Client: The target is a bacterial antibiotic biosynthesis monooxygenase, with this sequence: MIARTWRGATRARDAEEYLAYLHATGLPGYGATPGNRGVLALRRLEGDRAEFLLVTLWDSLEAIRRFAGDDVERAVFYPEDDRFLVAREERVSHYEVVFRGEGPGS

The starting nanobody, numbered sequentially along its chain, is: QVQLVESGGGLVQAGGSLRLSCAASGFSISGYVMWWYRQAPGKEREWVAAISPSGSETWYADSVKGRFTISRDNAKNTVYLQMNSLKPEDTAVYYCNVILRLAPHRYEDYWGQGTQVTVSA

Consultant: Every structure and binding outcome here is a prediction from a modelled interface, not a measurement.

Client: The first step mutates the nanobody with Trp59→Phe + Arg101→His. How does it fare?

Consultant: It ranks worse, so the starting design remains the incumbent. In CDR2, Phe59 keeps tryptophan's contacts with the target's Ala20 and His23 and adds Leu19. In CDR3, Arg101 grazes target Pro28, whereas histidine brushes Ala24, Thr25, Gly29 and Tyr78. Elsewhere, the nanobody's Glu57 loses its hydrogen bond to His23, and its Tyr107 leaves Thr25. Those losses may explain the drop, but neither mutation can be singled out.

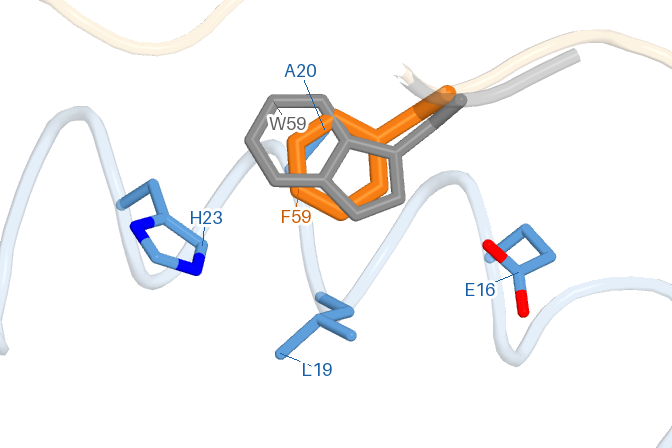
Trp59→Phe beside target Glu16, Leu19, Ala20 and His23, with the old side chain gray, the new one orange and the target's residues blue. Dashes in these pictures mark polar contacts in a single prediction; some don't hold up in repeat predictions, and the text doesn't count them.

Client: What about Trp35→His + His105→Phe?

Consultant: That ranks far worse, with no reliable placement on the target. In the incumbent, Trp35 of CDR1 lies against the target's helical Ala20 and Tyr21, while His105 of CDR3 only skims target Phe67 and Val76. A smaller, more polar ring at 35 plausibly covers that helix less well, though Phe105 could also be responsible.

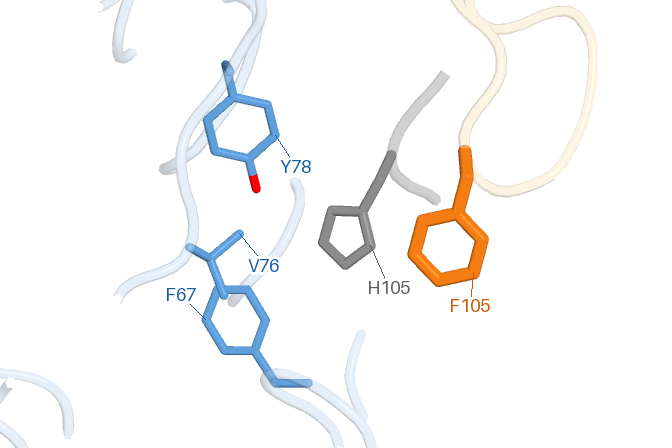
His105→Phe laid onto the earlier design's pose, near target Phe67, Val76 and Tyr78.

Client: And Glu57→Leu + Tyr107→Asp?

Consultant: Binding is predicted to weaken sharply, and the pose becomes uncertain. Leucine cannot make the hydrogen bond that Glu57 forms with target His23. Aspartate puts a short, charged group where the ring of Tyr107 rests on target Thr25 and Tyr78. Either loss could matter.

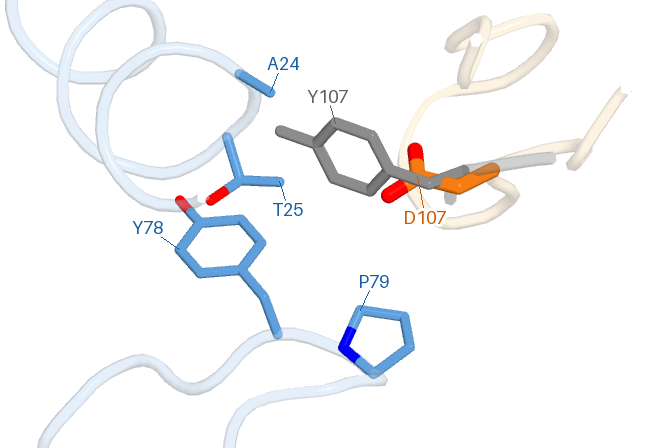
Tyr107→Asp superimposed on the earlier pose, with target Ala24, Thr25, Tyr78 and Pro79.

Client: How does CDR3 take Arg101→Phe + His105→Phe?

Consultant: The pair ranks far below the incumbent and yields no trustworthy complex. Both original residues touch the target only lightly, Arg101 at Pro28 and His105 at Phe67 and Val76, so lost contacts hardly explain this. Replacing polar side chains with greasy rings might alter how the loop sits.

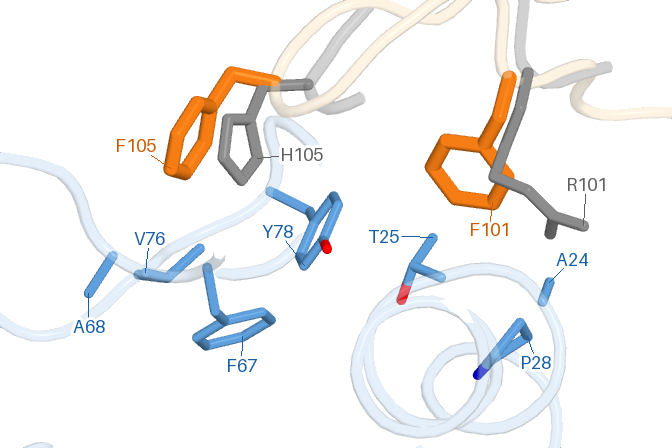
Arg101→Phe + His105→Phe among target Ala24, Thr25, Pro28, Phe67, Ala68, Val76 and Tyr78.

Client: Suppose the step is Ile99→Thr + Arg101→Phe.

Consultant: Predicted binding falls steeply, with no dependable pose. Ile99, in CDR3, presses against target Tyr21, and the smaller, more polar threonine offers that ring less hydrocarbon surface. However, Phe101 also appears in the previous step, so the fall cannot be assigned to position 99.

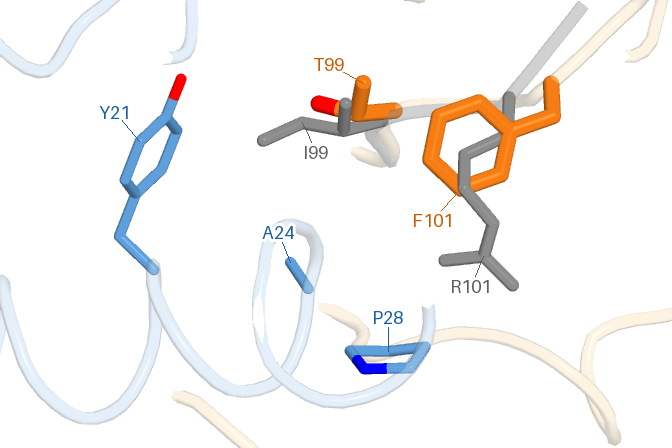
Ile99→Thr + Arg101→Phe laid onto the earlier pose, beside target Tyr21, Ala24 and Pro28.

Client: What does Ala50→Ile do on its own?

Consultant: It ranks much worse, and the nanobody has no convincing docked position. Ala50, in CDR2, just reaches target Ala20, which the nanobody's Trp35 and Trp59 also contact. A bulky, branched side chain probably crowds that spot. A light contact need not mean there is room to fill.

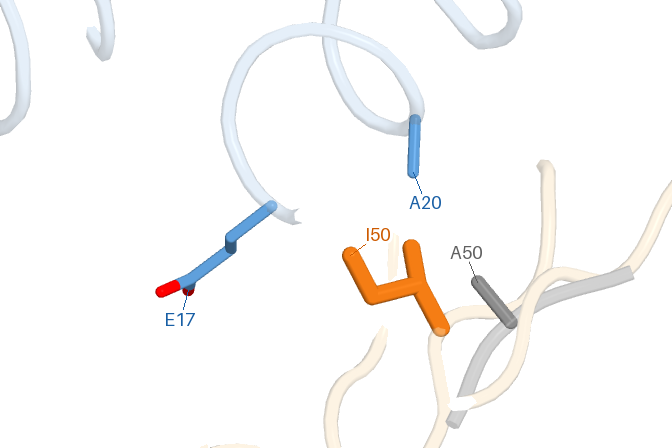
Ala50→Ile next to target Glu17 and Ala20.

Client: And Trp59→Met?

Consultant: This is predicted to weaken binding greatly, leaving the pose unresolved. Tryptophan lays a broad, rigid face over target Ala20 and His23. Methionine is hydrophobic too, but narrow and flexible, which suggests that hydrophobicity alone is not enough here. Phenylalanine keeps these contacts in the first step, although that design also ranks lower.

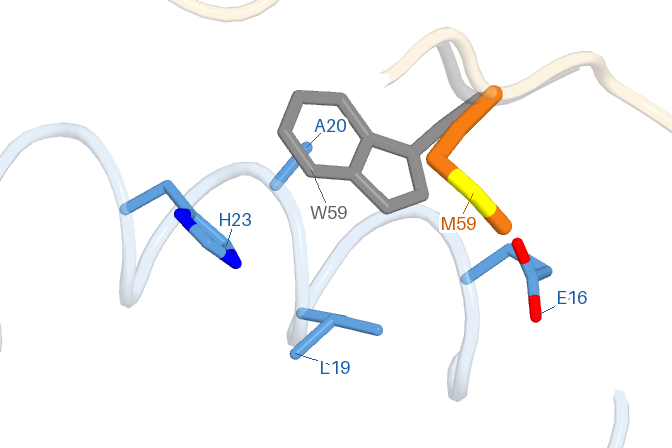
Trp59→Met superimposed on the earlier pose, with target Glu16, Leu19, Ala20 and His23.

Client: What comes of Pro104→Lys + Arg106→Glu?

Consultant: It ranks better and becomes the incumbent, so both CDR3 mutations carry forward. Pro104 has no stable contact with the target, whereas Lys104 hydrogen-bonds to the backbone of target Arg66 and leans on Phe67. Lysine suits such a site because its long hydrocarbon stem can lie against a ring while it donates a hydrogen bond. Position 106 makes no lasting contact as either residue. The new contacts make Lys104 the likelier contributor, but the charge reversal at 106 is never tested separately.

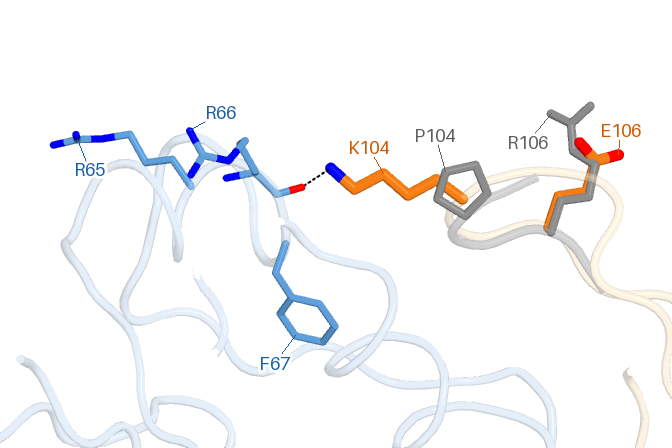
Pro104→Lys + Arg106→Glu near target Arg65, Arg66 and Phe67.

Client: On that incumbent, how about His105→Pro + Tyr107→Phe?

Consultant: The ranking drops a long way, and no credible pose emerges. His105 now rests on target Val76, and Tyr107 on Thr25 and Tyr78. Proline removes the histidine ring and constrains the backbone, while phenylalanine removes only tyrosine's hydroxyl. Proline looks the more disruptive, but this pair cannot show that Phe107 is harmless.

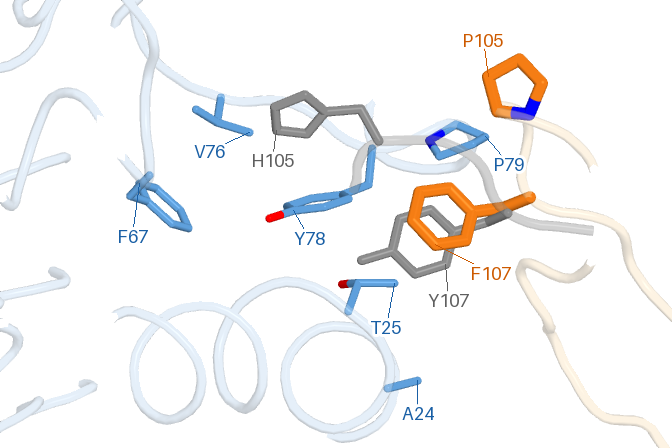
His105→Pro + Tyr107→Phe laid onto the earlier pose, with target Ala24, Thr25, Phe67, Val76, Tyr78 and Pro79.

Client: What happens with Val33→Thr?

Consultant: It is predicted to weaken binding markedly, with no secure placement. Val33, in CDR1, nestles against target His23 and Ala24. Threonine has nearly the same shape but exchanges a methyl for a hydroxyl, so the likely cost is burying a polar group where a nonpolar one fits.

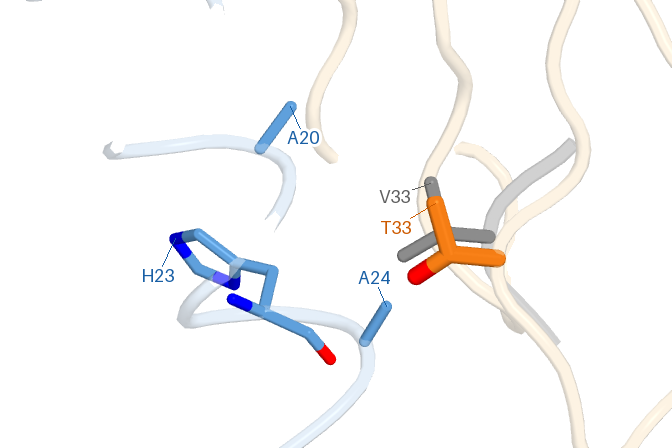
Val33→Thr facing target Ala20, His23 and Ala24.

Client: And Arg101→Leu by itself?

Consultant: Leucine ranks far worse and leaves the complex in doubt. Arg101 has no persistent target contact in the incumbent, so the contacts do not explain this. Every design that replaces it ranks lower, and here the mutation is isolated. Arginine may support the loop's shape or provide useful charge.

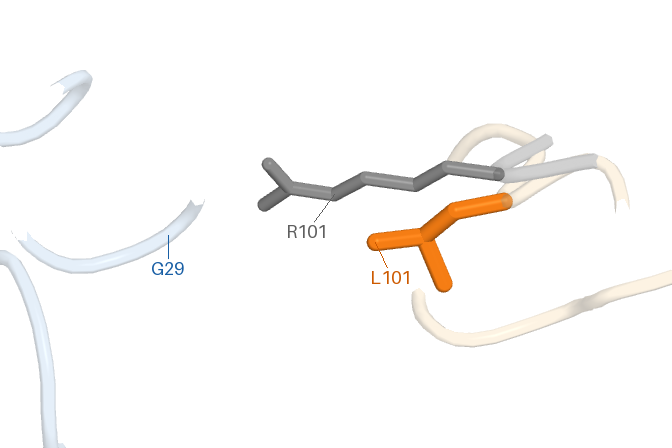
Arg101→Leu superimposed on the earlier pose, near target Gly29.

Client: How does Val33→Gly compare with the incumbent?

Consultant: It ranks far behind, without a reliable pose. Glycine removes the side chain that meets target His23 and Ala24, probably leaving a gap and loosening the backbone. Together with threonine, it suggests that this position needs both some bulk and a nonpolar surface.

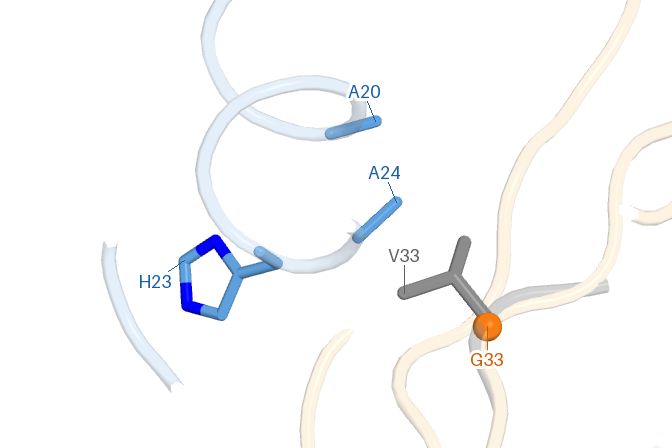
Val33→Gly laid onto the earlier pose, beside target Ala20, His23 and Ala24.

Client: What is the prediction for Ile99→Asp?

Consultant: Much weaker predicted binding, and no well-defined complex. Isoleucine's hydrocarbon suits the ring of target Tyr21, whereas aspartate would have to shed water from a charged group to sit there. This mutation stands alone, and it agrees with the earlier threonine pair in pointing to a hydrophobic residue at 99.

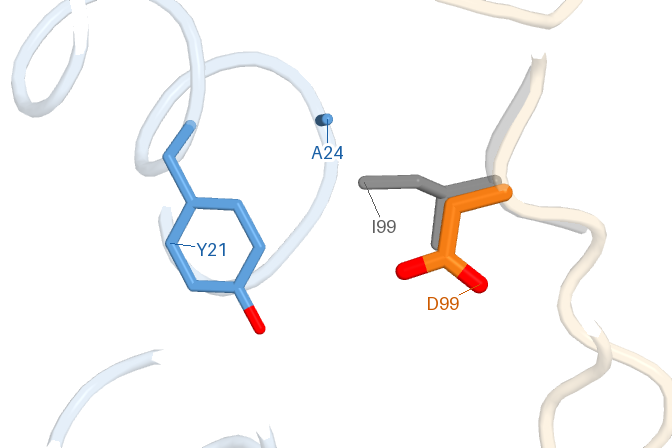
Ile99→Asp superimposed on the earlier pose, with target Tyr21 and Ala24.

Client: And Tyr107→Trp?

Consultant: It ranks far worse, and the docking is no longer dependable. Tyr107 fits against target Thr25 and Tyr78. Tryptophan is still aromatic, but it is wider and lacks the hydroxyl. Since the designs carrying aspartate or phenylalanine here also fall, the site may need tyrosine's particular shape, although only tryptophan is tested alone.

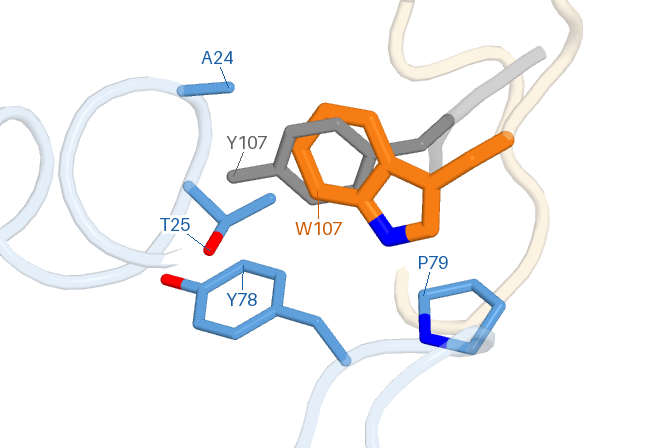
Tyr107→Trp beside target Ala24, Thr25, Tyr78 and Pro79.

Client: What does Asp109→Ser give?

Consultant: This is predicted to strengthen binding, and Ser109 joins Lys104 and Glu106 in the new incumbent. Asp109, in CDR3, sits close to target Glu80, putting negative charges side by side. Serine is neutral and forms no steady contact with the target. The gain therefore seems to come from relieving repulsion, with no need for a new bond at this position.

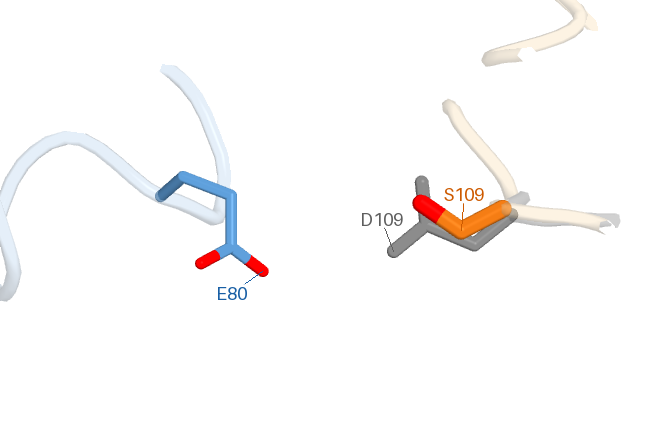
Asp109→Ser near target Glu80.

Client: From there, how does Val33→Gln do?

Consultant: It ranks far below the new incumbent. Valine contacts target His23 and Ala24. Glutamine keeps Ala24 and gains a hydrogen bond to the backbone of Ala20, but gives up His23. Apparently that bond does not repay the loss of a compact, nonpolar fit, in line with the threonine and glycine results.

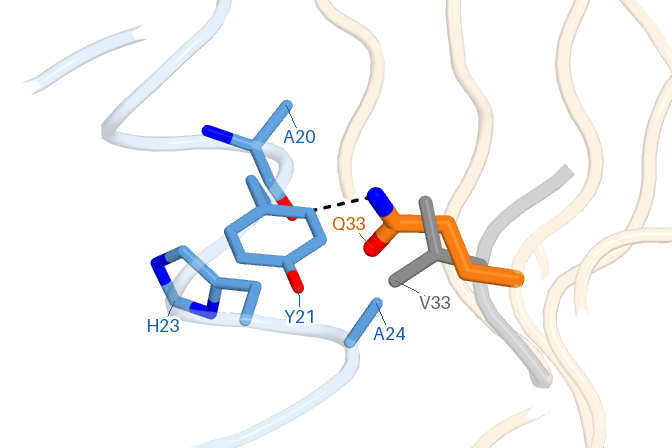
Val33→Gln with target Ala20, Tyr21, His23 and Ala24.

Client: And Trp35→Val + His105→Val?

Consultant: Predicted binding weakens substantially, so the incumbent stays. Trp35 covers target Ala20 and Tyr21, and in this incumbent His105 hydrogen-bonds to the backbone of target Phe67 as well as resting on Val76. Neither valine keeps a steady contact. Both are probably too short, and valine's side chain cannot hydrogen-bond, but the two effects cannot be separated.

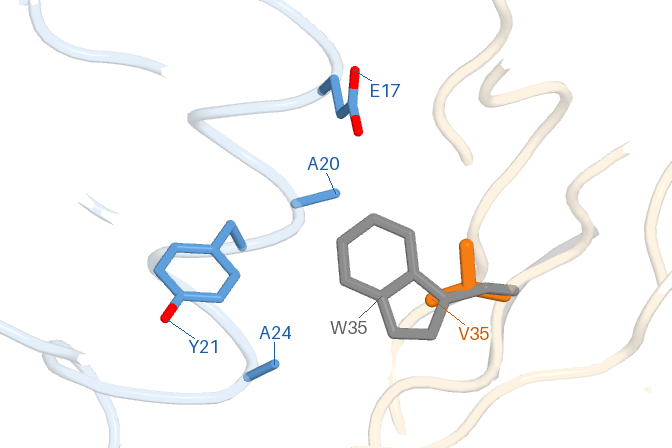
Trp35→Val near target Glu17, Ala20, Tyr21 and Ala24.

Client: Which design is best overall?

Consultant: The one carrying Pro104→Lys + Arg106→Glu + Asp109→Ser. It ranks far better than the start, and its interface is predicted with confidence. Its sequence is: QVQLVESGGGLVQAGGSLRLSCAASGFSISGYVMWWYRQAPGKEREWVAAISPSGSETWYADSVKGRFTISRDNAKNTVYLQMNSLKPEDTAVYYCNVILRLAKHEYESYWGQGTQVTVSA

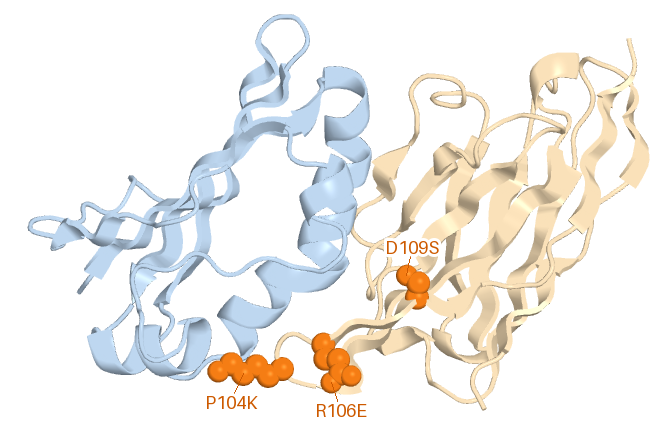
The whole final complex, with the target pale blue, the nanobody pale orange and the side chains that differ from the start as orange spheres.

Client: So what does this target want from a binder?

Consultant: The predictions favor close, largely nonpolar coverage of the target's helical stretch from Glu16 to Thr25. On the nanobody, that means compact Val33 against His23 and Ala24, broad Trp35 over Ala20 and Tyr21, Trp59 across Leu19, Ala20 and His23, and hydrophobic Ile99 on Tyr21, with position 50 kept small. The framework contributes too, though no step varies these residues: Tyr37 hydrogen-bonds to target Glu17, and Trp47 lies against Glu16 and Glu17.

Along CDR3, they favor side chains that combine packing with hydrogen bonds to the target's backbone, as Lys104 does at Arg66 and Phe67, and His105 at Phe67 and Val76. They also favor Tyr107 against target Thr25, Tyr78 and Pro79, a neutral residue at 109, and keeping Arg101 despite its lack of steady contact.

They disfavor polar or missing side chains at 33, charge at 99, extra bulk at 50 or 107, smaller replacements for Trp35 and Trp59, hydrophobic substitutes at 101, and a negative charge beside the target's Glu80.